Fitting a nanobody loop to a bacterial OmpH family protein

The site on this bacterial OmpH family outer membrane protein poses a problem of mixed chemistry. Its helices display aliphatic side chains among charged and polar ones, so a binder must cover nonpolar surface without stranding groups that need water or a hydrogen-bonding partner. All structures here are modeled, and every effect on binding is a prediction drawn from them rather than a measurement.

Target sequence: MKKLLTILSLSALLMTTAAYAAPEAQKIAVVDIQKVVAASSQVKALKASQDAKNKELTAFIKNAQADVNKQTDAKKKKSLAESYEKQLKQKREANVKEYTTKLKAADANITAQIGKKATELGYTMVLPKSAVVWGGDDITDTILKVIK

Starting nanobody: EVQLVESGGGLVQPGGSLTLSCAASGFDFDGSTFAWYRQAPGKKRELVAGISRGGSTYYMDSVKGRFTISRDNAKNSVYLQMNSLRAEDTAVYYCATRFSGGLFSSSLDDSLDLWGQGTLVTVSS

Structure prediction before any mutation:
């Protein structure tokens, strides 16, 4: 009697623990991140903005060098050069801060877009294609149709 | 706040030497790959040297044997020792790192790297 009750309790416990221990089925997608990032209008705009800022900095340096070279008085030349160096430092610092902020925002936004579409398609996880040797459903083309 | 701050630029004669420094903060330095880029006026930015988290190095052909990239993980710093400088080495030099974590770590697009404000190197007689 004790052995039969112990076997029934162990069977009920094993059925209960098997139900709790059994993971939800994973449906895994893979995405070619390089293609998705290249297609993003937000990333394209960020790159264009950084290109424009780099061109502005190049023009600023060129004009600053020309202005300093025109000065014949050594004290005024030094003062002007120091003023331009300070302005250049401030411009570079502002550009880096803006870029870093926008890059983090683009990462979060594109990640959310991939996650939204993958969830609509019934996936529980998305992996970068570059990290996957084999398997998963490649949804890159589907993501490319909706990515912004 | 994530920062890369370059220093050590200046005016040097042909054949001279400079050491550039890049101080990094606000992210996992030890797990990151770093590079030095340069941009001459009116030219495209080009990769000069790179160093992996394990210390493996890369150099563009024109600087090989003259430049040495190194890292000091205890100081969160990357260095570029530049020897036998030439006029064509005149450029703004930028320290850069792959944005660690998230989506862009998988992009392989180095135009999306994090990069500093730059330091000017002028090689002139």
């Amino acid at each position: 009697m004790k052995k039969l009750l112990t076997i029934l309790s162990l069977s009920a416990l094993l059925m209960t623990t098997a139900a709790y221990a059994a993971p939800e089925a994973q449906k895994i997608a893979v995405v070619d991140i390089q293609k998705v990032v290249a297609a993003s209008s937000q990333v394209k705009a960020l790159k264009a903005s950084q290109d424009a800022k780099n061109k502005e900095l190049t023009a600023f340096i060129k004009n600053a060098q020309a202005d300093v070279n025109k000065q014949t008085d050594a004290k005024k030349k030094k003062s002007l050069a120091e003023s331009y160096e300070k302005q250049l430092k401030q411009k570079r610092e502002a550009n880096v801060k803006e870029y870093t902020t926008k890059l983090k925002a683009a990462d979060a936004n594109i990640t959310a877009q991939i996650g939204k579409k993958a969830t609509e398609l019934g996936y529980t996880m998305v992996l970068p294609k570059s990290a996957v040797v084999w398997g998963g459903d490649d949804i890159t083309d589907t993501i490319l149709k909706v990515i912004k | 706040e994530v920062q890369l701050v370059e220093s050590g630029g200046g005016l040097v004669q042909p054949g001279g030497s400079l050491t550039l420094s890049c101080a990094a903060s606000g992210f996992d330095f030890d797990g990151s790959t770093f590079a030095w880029y340069r941009q001459a006026p009116g030219k495209k930015r080009e990769l000069v040297a790179g160093i992996s988290r394990g210390g493996s190095t890369y150099y563009m052909d024109s600087v090989k044997g003259r430049f040495t990239i190194s890292r000091d993980n205890a100081k969160n710093s990357v260095y570029l020792q530049m020897n036998s400088l030439r006029a064509e080495d005149t450029a703004v030099y930028y320290c850069a790192t792959r944005f660690s974590g998230g989506l862009f770590s998988s992009s392989l697009d180095d135009s999306l790297d994090l990069w500093g404000q730059g330091t000017l190197v002028t090689v002139s007689s």

Numbering is sequential along each chain and follows no antibody scheme. The nanobody engages the site mainly through its CDR3 loop, where all replacements lie unless noted. Each variant is built from and compared with the incumbent, the best design so far.

1. The replacement p.Leu108Asn changes a leucine resting against target Gln34. It is predicted to boost binding greatly, and the variant becomes the incumbent. Asn108 only grazes Gln34, while binder Phe104 gains a backbone hydrogen bond to target Asp107 and binder Leu112 loses one to target Tyr99. An amide probably suits this polar spot better than a hydrocarbon does.

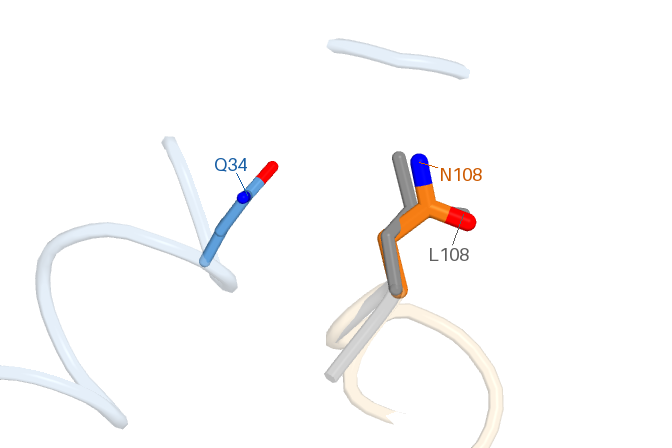
The p.Leu108Asn replacement beside target Gln34, with the old side chain gray, the new one orange and the target blue. The close-ups each come from a single predicted structure, whose polar contacts are dashed; the text counts only contacts that most of the models share.

2. In p.Leu103Trp/p.Asp109Trp, the outgoing leucine touches target Ile33, Ile110 and Ile114, and the aspartate forms a salt bridge with target Lys47. The variant ranks far worse. No reliable bound arrangement emerges; crowding among the isoleucines, loss of the charge pair, or both could be responsible.

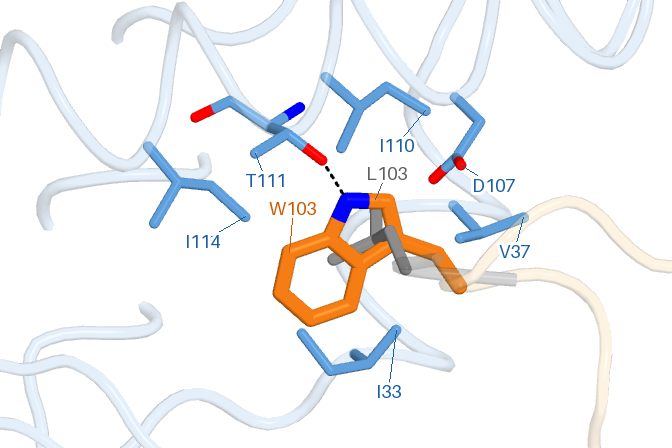
The p.Leu103Trp replacement near target Ile33, Ile110 and Ile114.

3. The variant p.Ser107Val/p.Asp110Gly/p.Ser111Ala alters, respectively, a serine against target Val37, an aspartate without a lasting target partner, and a serine with a backbone hydrogen bond to target Tyr99. The predicted effect is negative. Val107 extends to target Ile33 and Gln34, and Ala111 keeps the bond, but binder Phe104 loses its bond to target Asp107. The cost cannot be assigned to any one replacement.

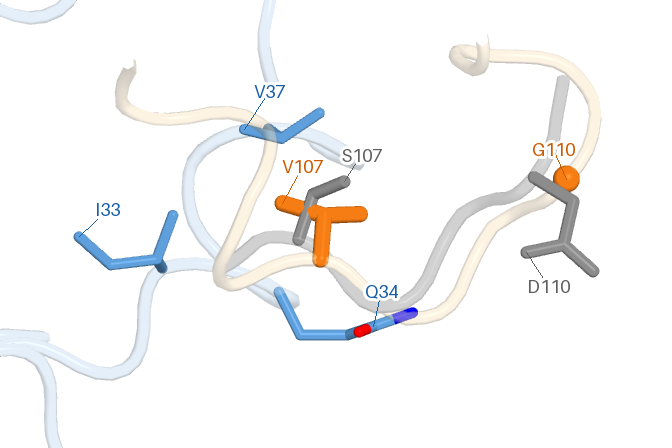
The p.Ser107Val/p.Asp110Gly replacements, with target Ile33, Gln34 and Val37.

4. With p.Phe104Leu, a leucine replaces a ring lying among target Val37, Val43, Leu103, Ala106, Asp107 and Ile110. The variant is a poorer predicted binder. The leucine no longer reaches Val43, Ala106 or Ile110 and lacks the backbone bond to Asp107, suggesting that it underfills this largely nonpolar pocket.

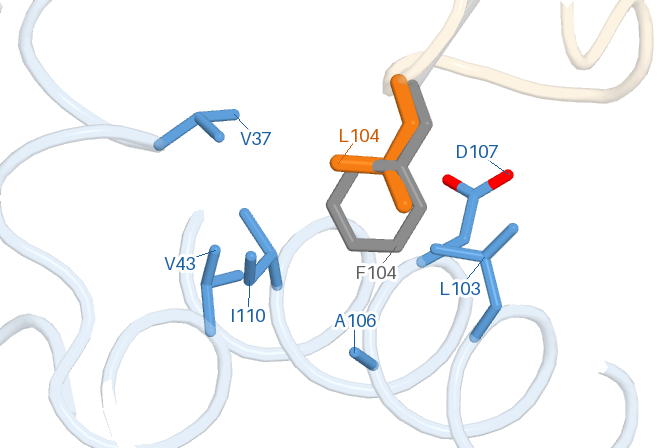
The p.Phe104Leu replacement among target Val37, Val43, Leu103 and Ile110.

5. The replacement p.Asp109Arg reverses the charge that pairs with target Lys47. It is predicted to diminish binding sharply, and the nanobody cannot be placed with confidence. The likely cause is that an attraction gives way to repulsion between positive side chains.

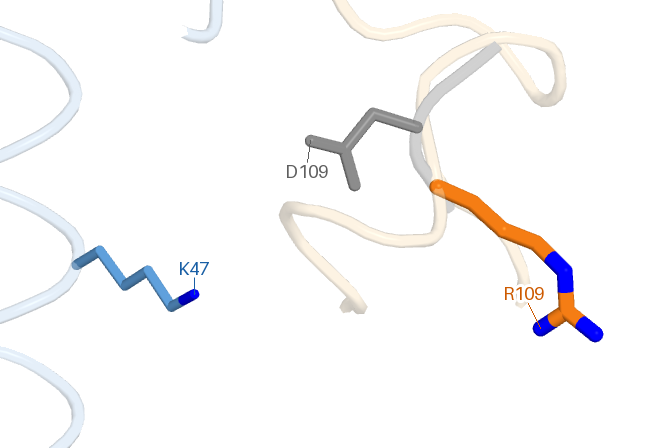
The p.Asp109Arg replacement beside target Lys47.

6. The variant p.Leu103Met/p.Phe104Trp/p.Ser107Met changes residues that together cover the nonpolar patch around target Ile33, Val37 and Ile110. It ranks much worse and yields no dependable model of the complex. The new side chains are all hydrophobic, but their combined bulk may exceed the available space.

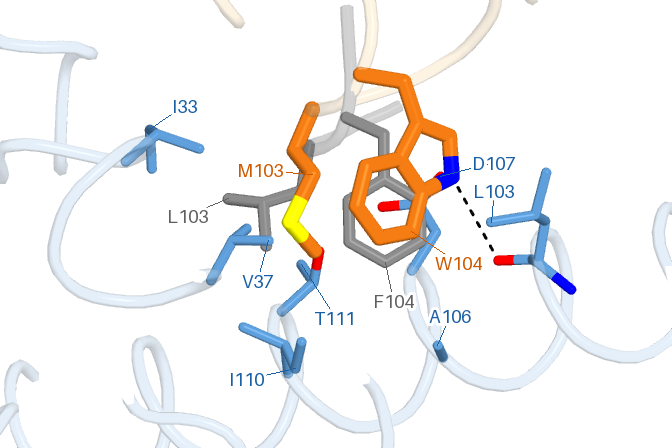
The p.Leu103Met/p.Phe104Trp replacements near target Ile33, Val37 and Ile110.

7. In p.Phe104Leu/p.Ser111Ala, the pocket-filling ring goes, along with the serine bonded to target Tyr99. The predicted effect is negative. Ala111 preserves that backbone bond, while Leu104 again touches only target Val37, Leu103 and Asp107. The resemblance to variant 4 suggests that losing the ring is explanation enough.

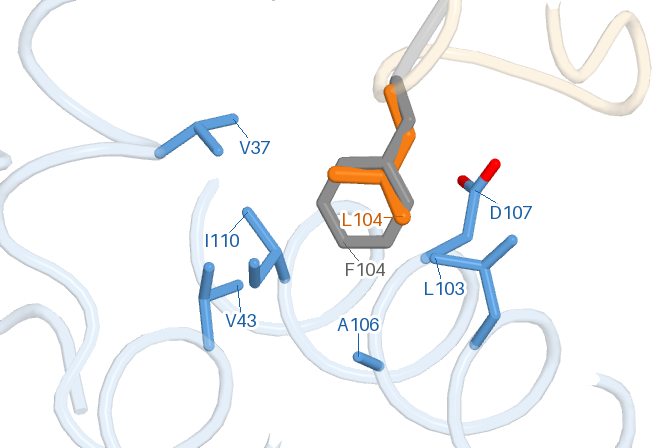
The p.Phe104Leu replacement, with target Val37, Leu103, Ala106 and Asp107.

8. On its own, p.Asp110Gly removes a side chain that makes no persistent contact with the target. The variant ranks worse. Glycine makes none either, so contacts do not explain the result, though a more flexible loop might. This replacement may also have contributed to the decline in variant 3.

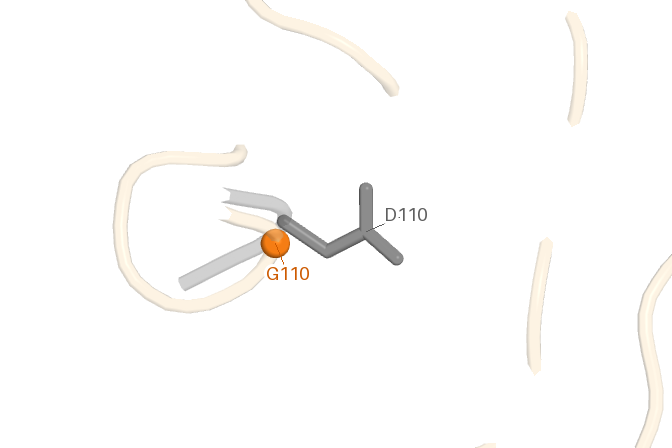
The p.Asp110Gly replacement, with no target residue near enough to draw.

9. The variant p.Asp30Ser/p.Ser107Val/p.Asp113Glu changes a CDR1 aspartate with no regular target contact, the serine on target Val37, and an aspartate with a backbone bond to target Tyr99. Predicted binding is essentially unchanged. Val107 adds target Ile33 and Gln34, and Glu113 keeps the bond, but binder Phe104 loses contact with target Ile110 and its bond to target Asp107. Gains and losses may cancel.

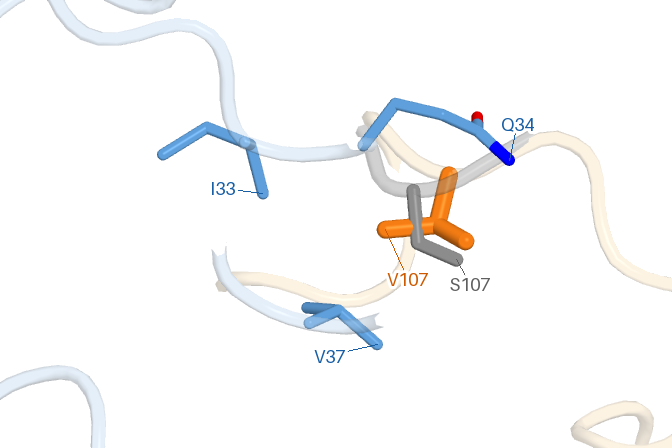
The p.Ser107Val replacement against target Ile33, Gln34 and Val37.

10. In p.Phe99Met/p.Ser106Met/p.Asp110Gly, the phenylalanine lies against target Leu103, Lys104 and Asp107, the serine meets target Ile33 and Pro128, and the aspartate has no stable partner. The variant is a better predicted binder, and all three replacements carry forward. Met99 retains only target Leu103, Met106 keeps the serine's neighbors, and binder Leu103 regains target Val37. Since Gly110 alone was unfavorable, one or both methionines probably supply the benefit, perhaps through adaptable nonpolar packing.

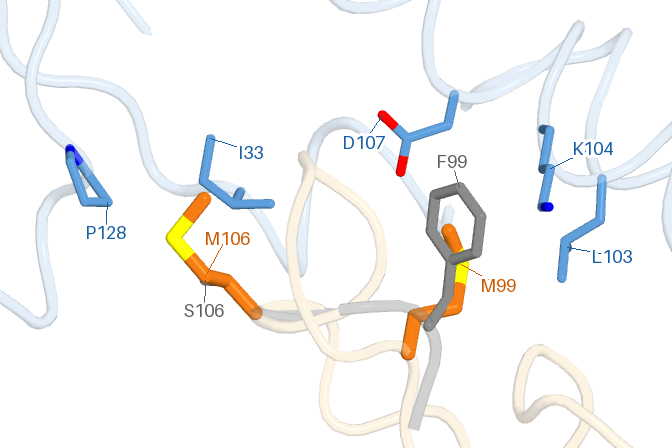
The p.Phe99Met/p.Ser106Met replacements, with target Ile33, Leu103, Lys104 and Pro128.

11. The variant p.Gly101Arg/p.Phe104Arg/p.Met106Trp replaces a glycine without lasting target contacts, the ring in the pocket, and the methionine on target Ile33 and Pro128. The predicted effect is strongly negative, leaving the bound position uncertain. Burying arginine in a nonpolar pocket is a plausible cause, although the other replacements could contribute.

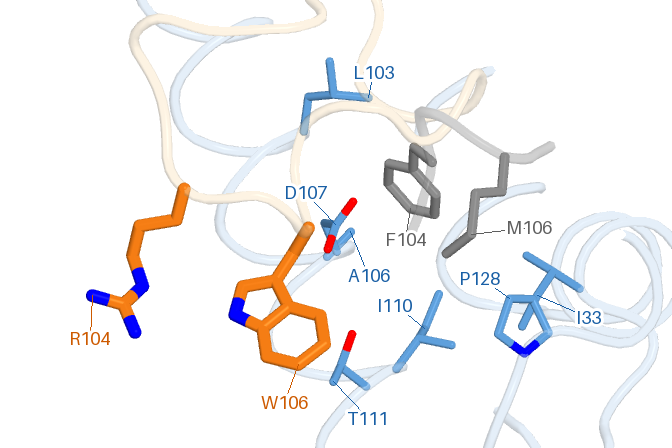
The p.Phe104Arg/p.Met106Trp replacements, laid onto the incumbent's pose near target Ile33, Leu103, Ile110 and Pro128.

12. In p.Leu103Ile/p.Asp113Asn, the leucine contacts target Ile33, Val37, Ile110 and Ile114, and the aspartate has a backbone bond to target Tyr99. The variant ranks better and becomes the incumbent. Ile103 sits against target Ile33, Asp107 and Ile110, keeping a backbone bond to Asp107, and Asn113 still bonds to Tyr99. The contacts show no obvious gain; either the β-branched shape or the removal of a charge may help.

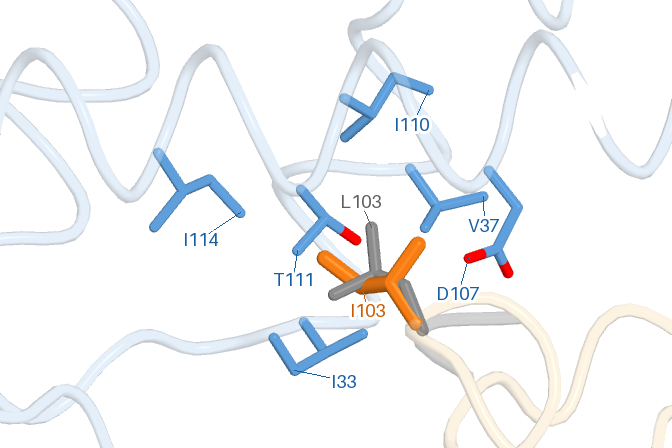
The p.Leu103Ile replacement among target Ile33, Asp107 and Ile110.

13. The variant p.Met99Ser/p.Leu112Lys changes a methionine now touching target Leu103, Lys104 and Asp107 and a leucine touching target Val43 and Leu103. It is a far poorer predicted binder, with no trustworthy placement on the target. Both replacements are polar, so they probably strip the hydrophobic cover from target Leu103.

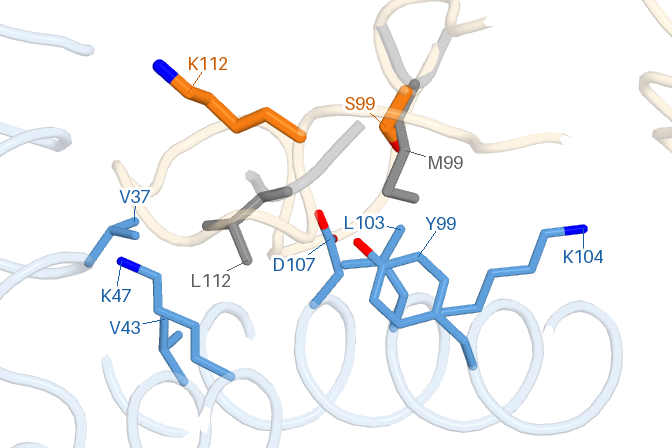
The p.Met99Ser/p.Leu112Lys replacements, laid onto the incumbent's pose near target Val43, Lys47 and Leu103.

14. The replacement p.Gly102Asp adds a side chain where glycine just brushes target Asp107. It is predicted to diminish binding greatly. The new carboxylate presses close to that of Asp107, and binder Met99 loses target Leu103. Repulsion is the likely reason, though the loop may also need glycine's small size or backbone freedom.

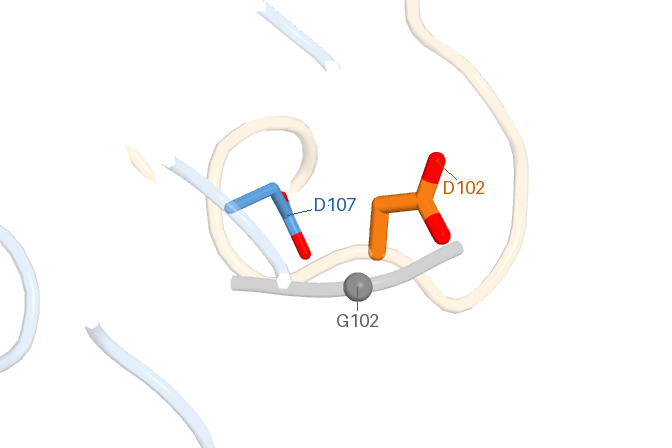
The p.Gly102Asp replacement beside target Asp107.

15. With p.Asn113Met, a nonpolar residue replaces the asparagine bonded to target Tyr99. The variant ranks about the same, and the incumbent stays. Met113 makes the same backbone bond, which presumably depends little on the side chain.

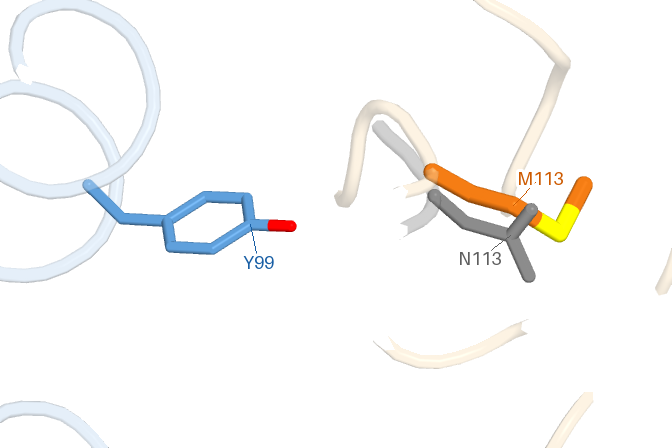
The p.Asn113Met replacement beside target Tyr99.

16. The replacement p.Asn108Ser shortens a residue that now rests on target Gln34. The predicted effect is neutral, so asparagine is retained. Serine forms a hydrogen bond with Gln34, supporting the inference that either small polar residue suits this position.

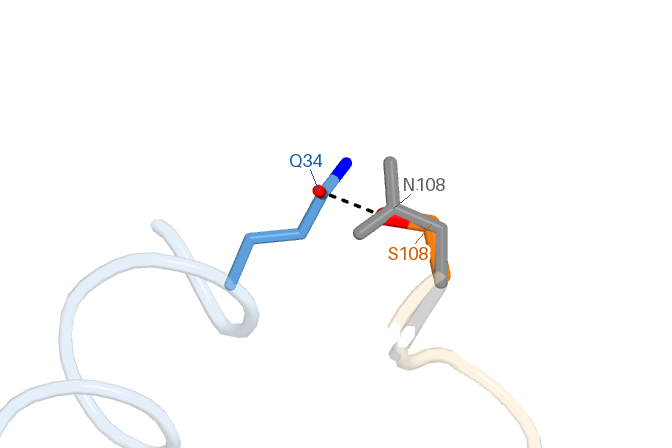
The p.Asn108Ser replacement beside target Gln34.

17. In p.Gly102Ala/p.Ser105Phe/p.Asn113Ile, the glycine and serine both skim target Asp107, and the asparagine bonds to target Tyr99. The variant ranks far worse. Ala102 still skims Asp107, Phe105 finds no steady partner, and Ile113 keeps the backbone bond, so contacts explain little. A need for glycine at binder position 102 would also fit variant 14, but that replacement is not isolated here.

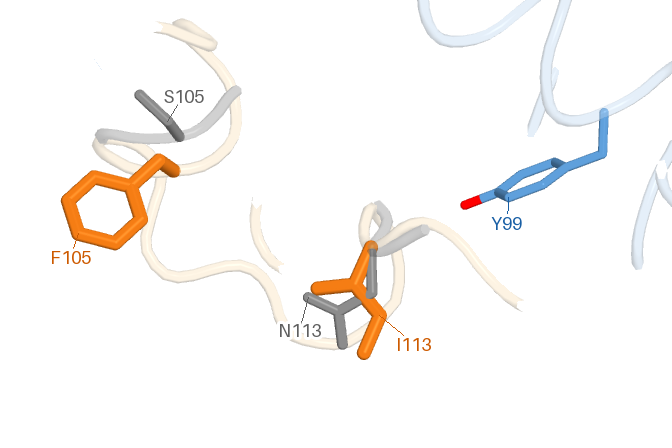
The p.Ser105Phe/p.Asn113Ile replacements, with target Tyr99.

The best design overall is variant 12, which carries p.Phe99Met/p.Leu103Ile/p.Ser106Met/p.Leu108Asn/p.Asp110Gly/p.Asp113Asn. It ranks far better than the starting nanobody, and its interface is predicted with confidence.

Final nanobody: EVQLVESGGGLVQPGGSLTLSCAASGFDFDGSTFAWYRQAPGKKRELVAGISRGGSTYYMDSVKGRFTISRDNAKNSVYLQMNSLRAEDTAVYYCATRMSGGIFSMSNDGSLNLWGQGTLVTVSS

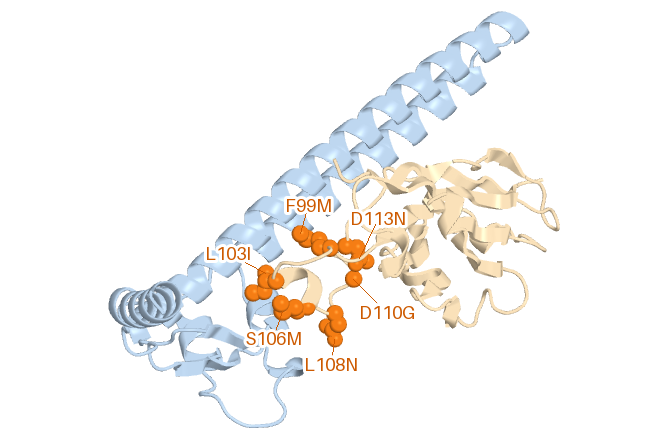
The whole final complex, with the target pale blue, the binder pale orange and side chains that differ from the start as orange spheres.

The predictions favor a CDR3 with a closely fitted hydrophobic center. Binder Phe104 fills the pocket around target Val37, Val43 and Ile110 better than leucine does. Medium-sized nonpolar residues at binder positions 99, 103, 106 and 112 surround it, although their contributions are inferred only from combined replacements.

Around that center, the models favor an aspartate at binder position 109 facing target Lys47 and a small polar residue at 108 beside target Gln34. Binder positions 111 and 113 hold target Tyr99 through backbone bonds that survive side-chain changes. Glycine is the safest choice at binder position 102, whereas the glycine at 110 is unfavorable when introduced alone and may simply be a passenger.

The predictions argue against placing like charges beside target Lys47 or Asp107. More tentatively, they also disfavor putting tryptophan or charged side chains into the hydrophobic center.